The target is the SurA N-terminal domain-containing protein from Bowdeniella.

Target sequence, possibly a single domain: MFSNLRRPLSALAVVALAGSTLAGCQAGQAATVAGERISETTVSVVAAELPRVTGQGASQSAALANLLIATAITTAAGENGMAMSDDDVRAALTNLKIDPADISEETLQVAKASLLNQQIAASDKKQAIGERITEILRSADVNPRYGIDPAKGTAMAPPVWLVPKTQ

Starting minibinder: LEEIYERLENADKEELKEIIKELKRYVKERGLSQFIPVQLDSHEKILEKAKDDDDIFVLIFMIRFFLNQV

Computed backbone of the complex, before any changes:
């Protein structure tokens, strides 16, 4: 009987191939937002550097949340003719007595987005930009290990192993 | 601060005014970098000029972004 031998071998080969291809694309990736890829390494760098800008420690989740919203803000603002150069951002930080030489361009992007918010709020395009930011965040693909609501770009810190609570 | 995330979801102008006041006190007590209170000052000015639901919507996401920083 020929029917019992050909199906098992074919099915096993296909399963093995499918399992390996996506692991490489997803390995080390924290998120994709607005067509931009955010690596887990970038999240770690931003988490380490954000205290230099804010004075406050940042978790991995908070750093990713900042990057998601910052990417959405800069993308939406740029589509509407609003942008800041990296040099403009560095000048603004220097005026706030923050040394911009100690932060990466990825962390600088977070600061840029915060400054662009002021321009957005003063613009008659603020509604369109805000709607675009929401659309971009809703379409983001976020690695679930970070515990982020991608539609809102907010860090959630659920104590997963603390349910029920031990105090 | 966690409850502020929840309060923001459906905040109106009066709720945002209260939230900003609470955040300014929190930030002042923490002694964070000047990058932080400058944003709150901007949020307060935006709220004072806010006239419609679009102004409120924009301000809510700005404050949400701010909360990720503190």
């Amino acid at each position: 009987m020929f029917s019992n031998l050909r199906r098992p071998l074919s099915a096993l080969a296909v399963v093995a191939l499918a399992g390996s291809t996506l692991a490489g694309c997803q390995a080390g990736q924290a998120a994709t937002v607005a067509g931009e890829r955010i690596s887990e390494t970038t999240v770690s760098v931003v988490a380490a550097e954000l205290p230099r800008v804010t004075g406050q420690g940042a978790s991995q989740s908070a750093a990713l949340a900042n990057l998601l919203i910052a990417t959405a803000i800069t993308t939406a603002a740029g589509e509407n003719g609003m942008a800041m150069s990296d040099d403009d951002v560095r000048a603004a930080l220097t005026n706030l007595k923050i040394d911009p030489a100690d932060i990466s361009e990825e962390t600088l992007q977070v600061a840029k987005a915060s400054l662009l918010n002021q321009q957005i709020a003063a613009s008659d395009k603020k509604q369109a930009i805000g709607e675009r930011i929401t659309e971009i965040l809703r379409s983001a693909d976020v690695n679930p290990r970070y515990g982020i609501d991608p539609a809102k770009g907010t860090a959630m810190a659920p104590p997963v192993w603390l349910v029920p609570k031990t105090q | 601060l966690e409850e502020i995330y929840e309060r923001l979801e459906n905040a109106d102008k009066e709720e945002l005014k209260e939230i900003i006041k609470e955040l300014k006190r929190y930030v002042k007590e923490r002694g964070l970098s000047q990058f932080i209170p400058v944003q709150l000052d901007s949020h307060e000015k935006i709220l004072e000029k806010a006239k419609d639901d679009d102004d409120i919507f924009v301000l809510i996401f700005m404050i949400r972004f701010f909360l990720n920083q503190v």

Every structure and binding outcome here comes from prediction, and none has been measured.

The first trial changes three residues in the binder's fourth helix: aspartate 55 to lysine, methionine 62 to tryptophan and phenylalanine 65 to methionine. Together they are predicted to diminish binding sharply. Originally, Asp55 forms a salt bridge with target Lys126, Met62 rests on target Asn117 and Ala121, and Phe65 nestles among target Asn66, Ile69, Ile73, Ala113 and Ser114. The variant cannot be placed reliably. Charge repulsion and disturbed packing are both plausible causes, and the starting design remains the incumbent, our best so far.

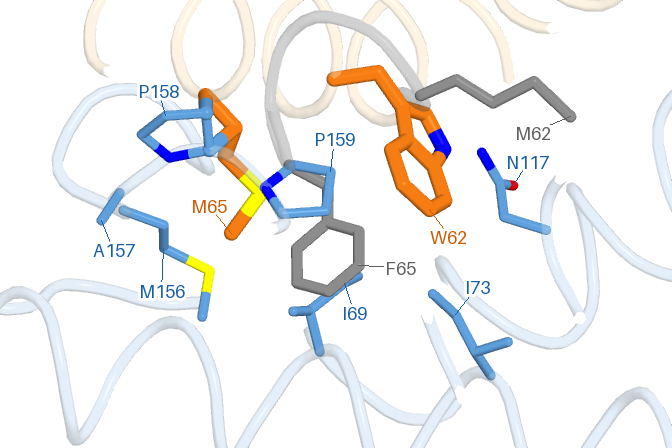
Phenylalanine 65 to methionine and methionine 62 to tryptophan near target Ile69, Ile73 and Asn117, with old side chains gray, new ones orange and target residues blue. Here and below, any dashes link polar atoms that lie close in one sampled model; the text follows the consensus of the predictions, so the two can differ.

Trial two takes glutamate 9 to aspartate, arginine 30 to leucine and phenylalanine 57 to tyrosine, in helices one, two and four. Predicted binding hardly moves. The shorter Asp9 loses a salt bridge to target Lys152, Leu30 only grazes target Gln56 where arginine made a hydrogen bond, and the ring at 57 trades target Gly130 for Val160. Those polar links may be dispensable, but the incumbent stays.

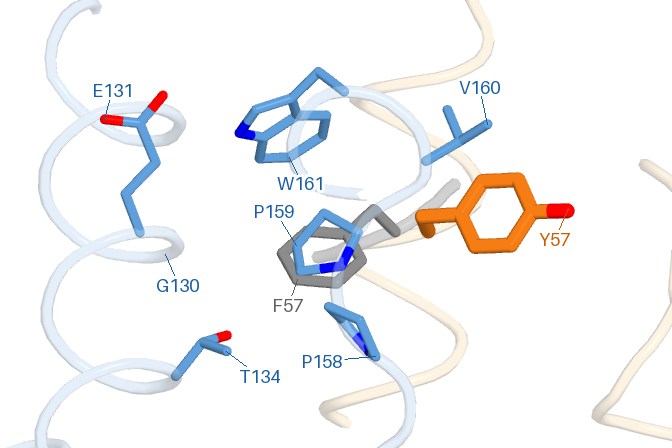
Phenylalanine 57 to tyrosine, with target Gly130 and Val160.

In trial three, serine 33 to glutamate and asparagine 68 to glutamine are predicted to diminish binding greatly. Ser33, in a binder loop, hydrogen-bonds to the backbone of target Val53 and Thr54, while Asn68 in helix four touches target Ala65 and bonds to Asn66 and Gly153. No dependable complex emerges, and the pair is dropped. Glutamate may fit poorly where a small hydroxyl meets backbone, though neither mutation is tested alone.

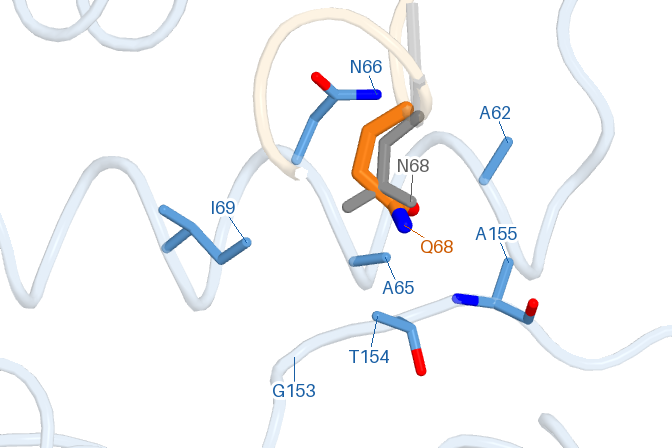
Asparagine 68 to glutamine, overlaid on the incumbent's pose near target Ala65, Asn66 and Gly153.

Trial four, glutamine 34 to arginine at the start of helix three, is predicted to diminish binding and is set aside. Both side chains lie against target Leu96, so the local contact explains little. Farther away, binder Tyr5 and Phe57 lose touch with target Thr154 and Gly130, respectively.

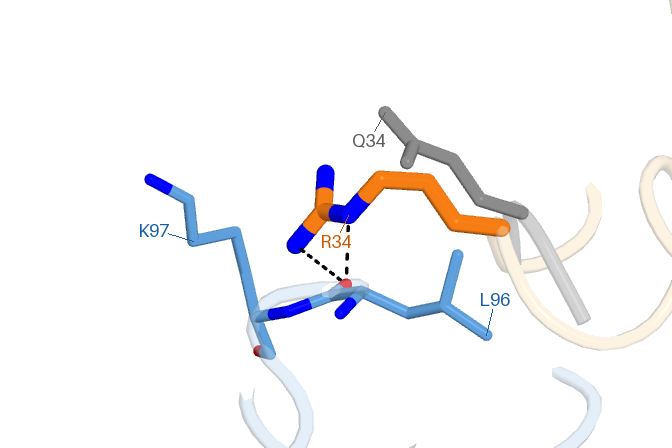
Glutamine 34 to arginine beside target Leu96 and Lys97.

Trial five pairs serine 42 to methionine with valine 70 to tyrosine, and predicted binding is much diminished. In the incumbent, Ser42 of helix three sits against target Gln118, and the terminal Val70 hydrogen-bonds through its backbone to target Gln56. The variant finds no convincing placement, perhaps for lack of room for larger side chains, and we keep neither.

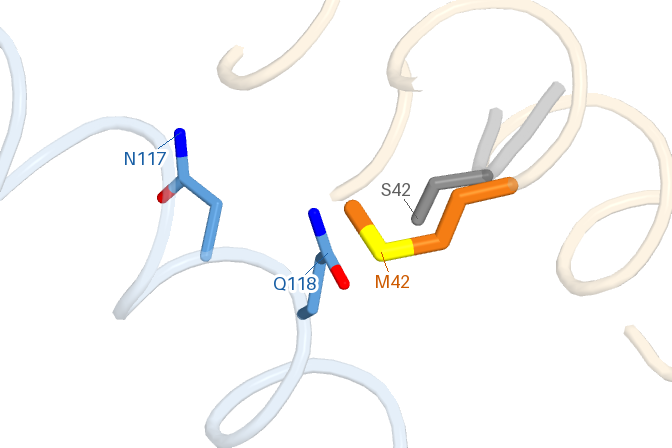
Serine 42 to methionine, superimposed on the incumbent's pose by target Asn117 and Gln118.

Glutamate 9 to arginine, phenylalanine 61 to methionine and methionine 62 to arginine make up trial six, which is predicted to diminish binding severely. These mutations reverse the charge facing target Lys152, remove a helix-four ring from target Ile73 and Ile133, and put a charge beside target Ala121. Any could hurt, and without a trustworthy complex we cannot say which. The incumbent holds.

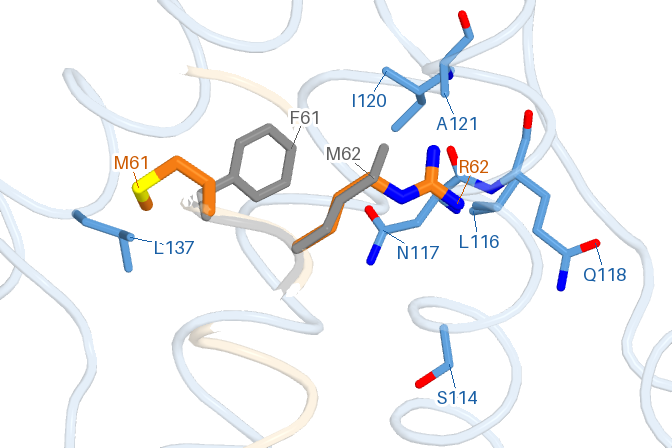
Phenylalanine 61 to methionine and methionine 62 to arginine, laid over the incumbent's pose near target Asn117, Gln118 and Ala121.

Trial seven combines glutamine 34 to lysine, isoleucine 36 to methionine and asparagine 68 to glutamine. The set is predicted to boost binding and becomes the incumbent. In helix three, Lys34 and Met36 preserve the contacts with target Leu96 and Thr54. Gln68 keeps its backbone hydrogen bond to target Asn66 but leaves Ala65 and Gly153. Elsewhere, binder Phe35 gains target Leu115 and binder Gln39 touches and hydrogen-bonds to target Ser114, while binder Tyr5, Glu9 and Arg64 release the target loop around Lys152 and Thr154. Helix three may be better seated, though no single mutation can take the credit. Since Gln68 is tolerated here, suspicion for trial three falls on Glu33.

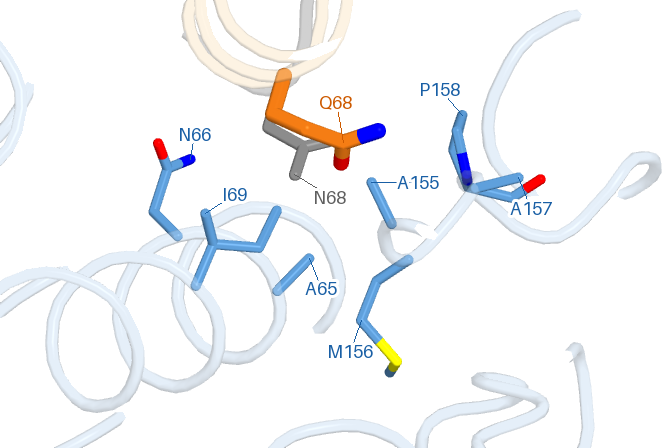
Asparagine 68 to glutamine, with target Ala65, Asn66 and Ile69.

For trial eight, aspartate 55 to methionine and phenylalanine 65 to tyrosine, the prediction is greatly diminished binding. Methionine cannot form the salt bridge with target Lys126, and tyrosine brings a hydroxyl into the largely nonpolar site by target Ile69 and Ile73. Either might explain why the variant has no clear bound position, and both are discarded.

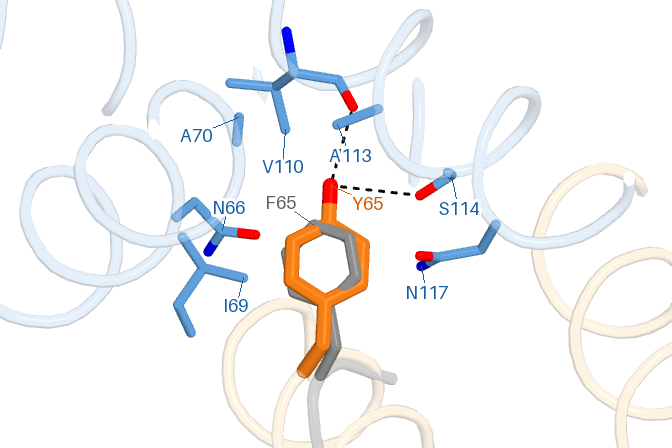
Phenylalanine 65 to tyrosine among target Asn66, Ile69, Ala113 and Ser114.

Trial nine changes arginine 30 to tryptophan and methionine 62 to leucine, and is also predicted to diminish binding sharply. The incumbent, which stays, has Arg30 bonded to target Gln56 and Met62 against target Asn117. The variant's placement is uncertain, so poor fit of the bulky ring or the branched leucine is only a guess.

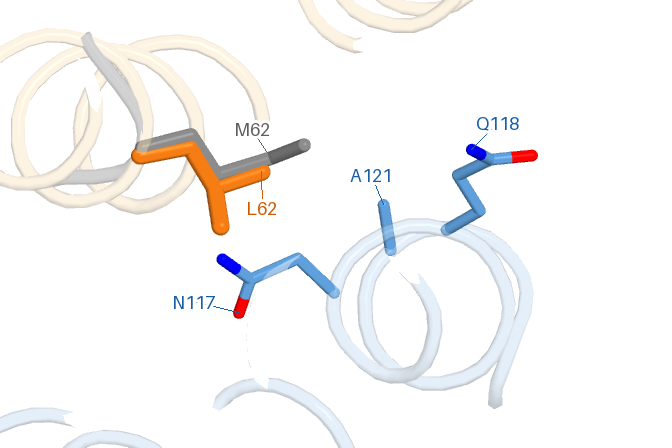
Methionine 62 to leucine, overlaid on the incumbent's pose beside target Asn117, Gln118 and Ala121.

With glutamine 68 to threonine, trial ten leaves predicted binding about level. Thr68 retains the backbone hydrogen bond to target Asn66 and adds another bond to that residue, without evident benefit. The backbone link, shared by asparagine, glutamine and threonine, may matter more than the side chain. Gln68 stays.

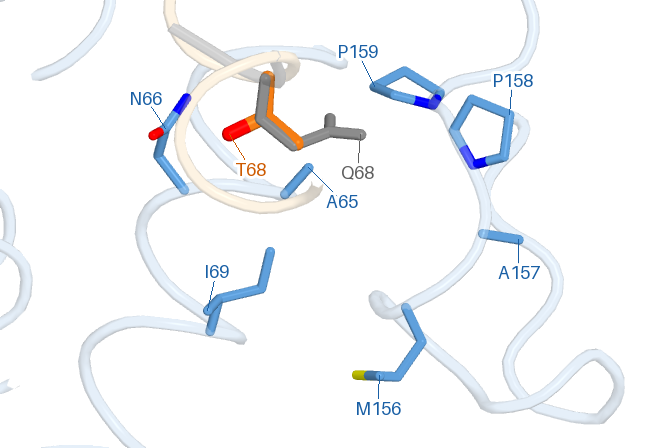
Glutamine 68 to threonine near target Ala65 and Asn66.

Trial eleven, glutamate 2 to alanine in helix one, makes no appreciable difference to predicted binding. Glu2 has no lasting partner, whereas Ala2 brushes target Leu162, and binder Tyr5 picks up target Pro159. These contacts seem too peripheral to matter, and the incumbent is unchanged.

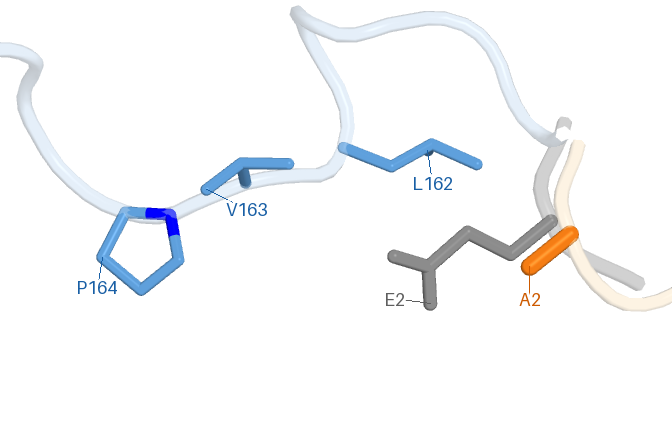
Glutamate 2 to alanine, with target Leu162, Val163 and Pro164.

Trial twelve takes valine 58 to phenylalanine in helix four, and is predicted to boost binding greatly. Valine reaches target Ala121 and Lys126; the ring keeps both and extends to Asn117 and Ile120. Binder Met62 also gains target Gln118, although binder Gln39 loses its packing against target Ser114. This mutation stands alone, so it earns the credit, probably by filling space along the target's helical surface that valine leaves empty. Phe58 joins the incumbent.

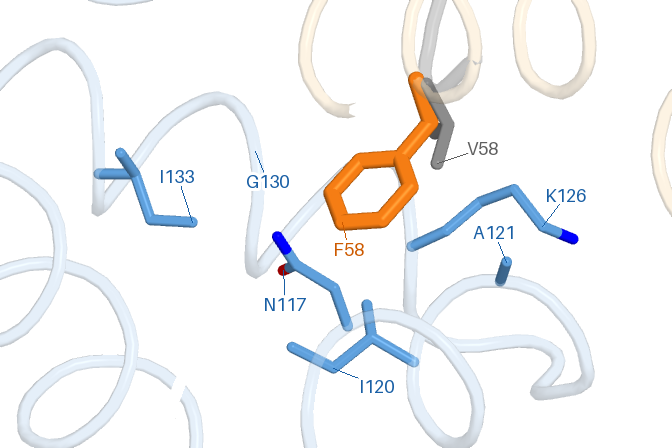
Valine 58 to phenylalanine among target Asn117, Ile120, Ala121 and Lys126.

In trial thirteen, lysine 34 to arginine, predicted binding holds steady. Arginine maintains the contact with target Leu96 and adds Lys97. Both long side chains can presumably lay their hydrocarbon stems against the leucine, and we keep Lys34.

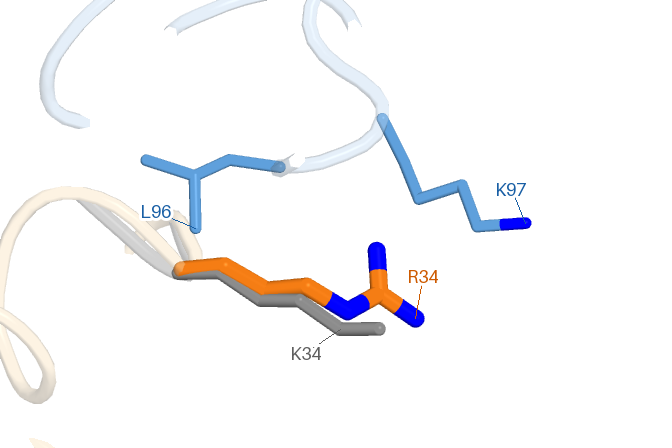
Lysine 34 to arginine beside target Leu96 and Lys97.

Tyrosine 5 to leucine and lysine 34 to isoleucine come together in trial fourteen, and are predicted to diminish binding steeply. In the incumbent, Tyr5 of helix one now leans on target Pro158, and Lys34 on target Leu96. The variant yields no reliable arrangement and is dropped. Losing a ring against proline could be responsible, as could branching near the backbone at 34.

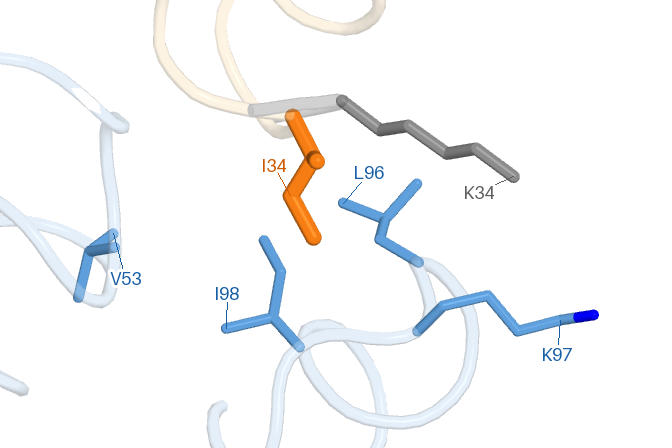
Lysine 34 to isoleucine, superimposed on the incumbent's pose near target Val53, Leu96 and Ile98.

Trial fifteen changes lysine 34 to histidine and glutamine 39 to glutamate, both in helix three. Binding is predicted to diminish greatly, so neither is kept. His34 only skims target Leu96 and Lys97, while Glu39 still hydrogen-bonds to target Ser114. The cost may lie in looser packing, or in drawing a negative charge into the interface.

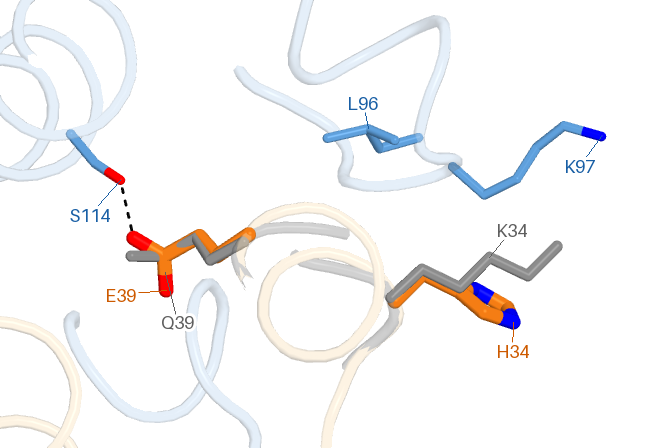
Lysine 34 to histidine and glutamine 39 to glutamate, with target Leu96, Lys97 and Ser114.

Trial sixteen brings arginine 30 to threonine, methionine 36 to histidine and phenylalanine 61 to methionine, and predicted binding is heavily diminished. The original residues meet the target at Gln56, at Thr54, and at a cluster of Ile69, Ile73 and Ile133, respectively. With no credible placement for the variant, we cannot divide the blame, and the incumbent stands.

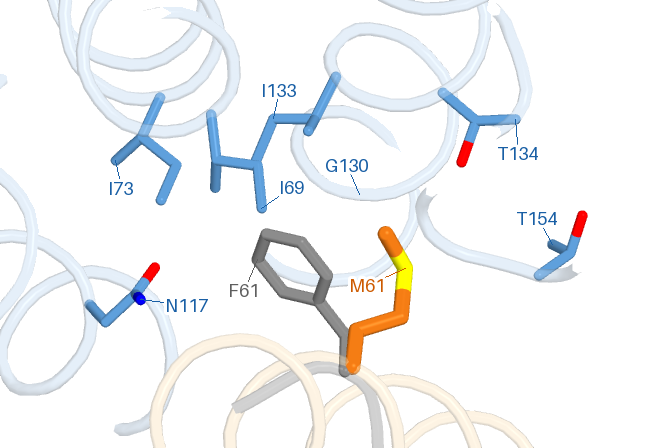
Phenylalanine 61 to methionine near target Ile69, Ile73 and Ile133.

Trial seventeen makes the mutation phenylalanine 61 to methionine alone, and it is predicted to diminish binding. Met61 retains target Ile133 and reaches Gly130 but loses Ile69 and Ile73. Binder Phe58 also gains target Gly130, while binder Met62 leaves target Gln118. The broad ring apparently spans the isoleucines better than a slender chain, so Phe61 stays. The larger drop in trial sixteen suggests that its other mutations added harm.

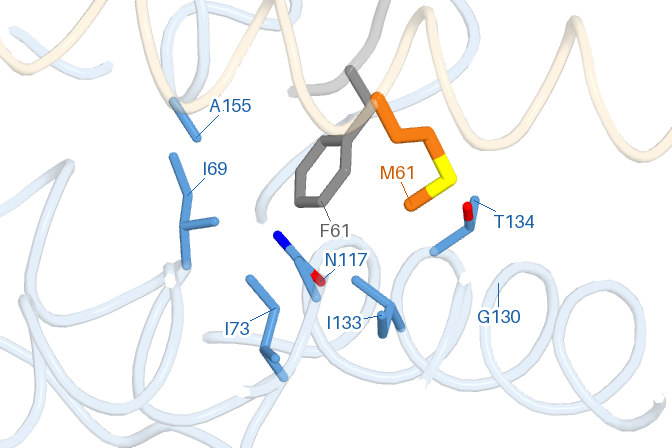
Phenylalanine 61 to methionine, with target Ile69, Ile73, Gly130 and Ile133.

In trial eighteen, glutamate 2 to alanine and proline 37 to alanine are predicted to boost binding, and both are carried forward. Position 2 exchanges a faint touch on target Trp161 for one on Pro164, and position 37 has no stable contact before or after. Binder Gln69 gains a hydrogen bond to target Asn66, while binder Arg30 loses its bond to target Gln56. Ala2 was neutral on an earlier incumbent, which hints that replacing proline helps helix three settle, but the contacts do not establish this.

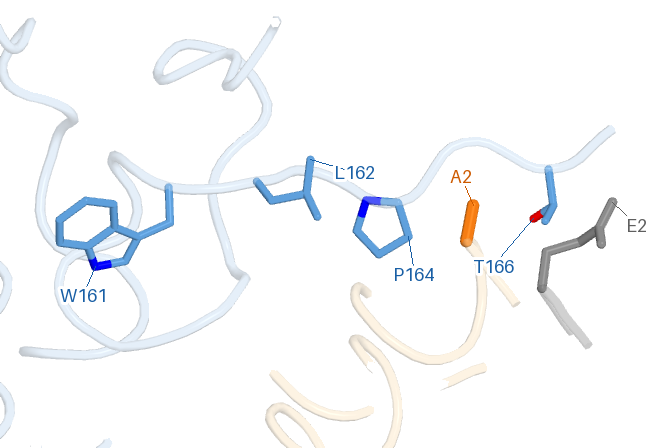
Glutamate 2 to alanine near target Trp161 and Pro164.

Trial nineteen, aspartate 52 to asparagine in the loop before helix four, leaves predicted binding essentially unchanged. The binder's pose shifts, but neither residue holds a contact with the target, so this charge seems unimportant. The mutation is not adopted.

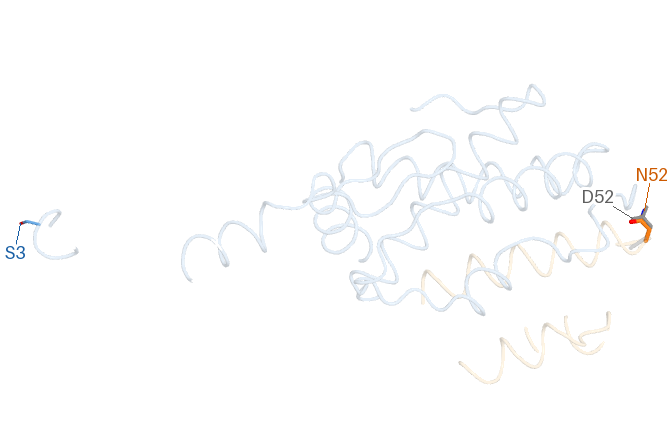
Aspartate 52 to asparagine, with target Ser3.

The best design overall is therefore that of trial eighteen. It carries Ala2, Lys34, Met36, Ala37, Phe58 and Gln68, which together are predicted to boost binding greatly over the start, with a confidently modelled interface.

Its sequence: LAEIYERLENADKEELKEIIKELKRYVKERGLSKFMAVQLDSHEKILEKAKDDDDIFFLIFMIRFFLQQV

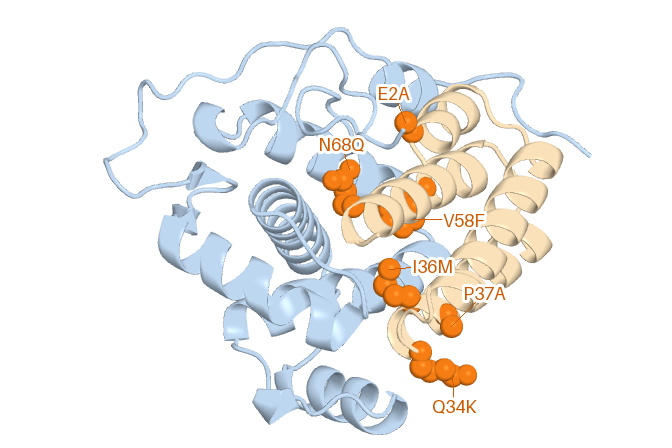
The whole final complex, with the target pale blue, the binder pale orange and side chains that differ from the start as orange spheres.

So what does this target want? The predictions favor an aromatic face on the binder's fourth helix: Phe58 against target Ile120 and Ala121, Phe61 across target Ile69, Ile73 and Ile133, and Phe65 between target Ile69, Ile73 and Ala113. Single mutations support the first two, while the evidence for Phe65 comes from its contacts and from combined changes. Around that face, the favored design keeps an acidic Asp55 for target Lys126, a flexible Met62 beside target Asn117, and hydrogen bonds to target Asn66 from Gln69 and the backbone at 68.

On the binder's other contact patch, the predictions favor a small Ser33 bonding to the target backbone, Lys34 or arginine along target Leu96, an aromatic Phe35 by target Val53 and Leu93, a nonpolar residue at 36 against target Thr54, and perhaps alanine over proline at 37. They disfavor giving up the ring at binder position 61. With less certainty, because these mutations came in groups, they also argue against glutamate at 33 or 39, histidine or isoleucine at 34, and replacing the binder's Ser42, Asp55, Met62 or Phe65.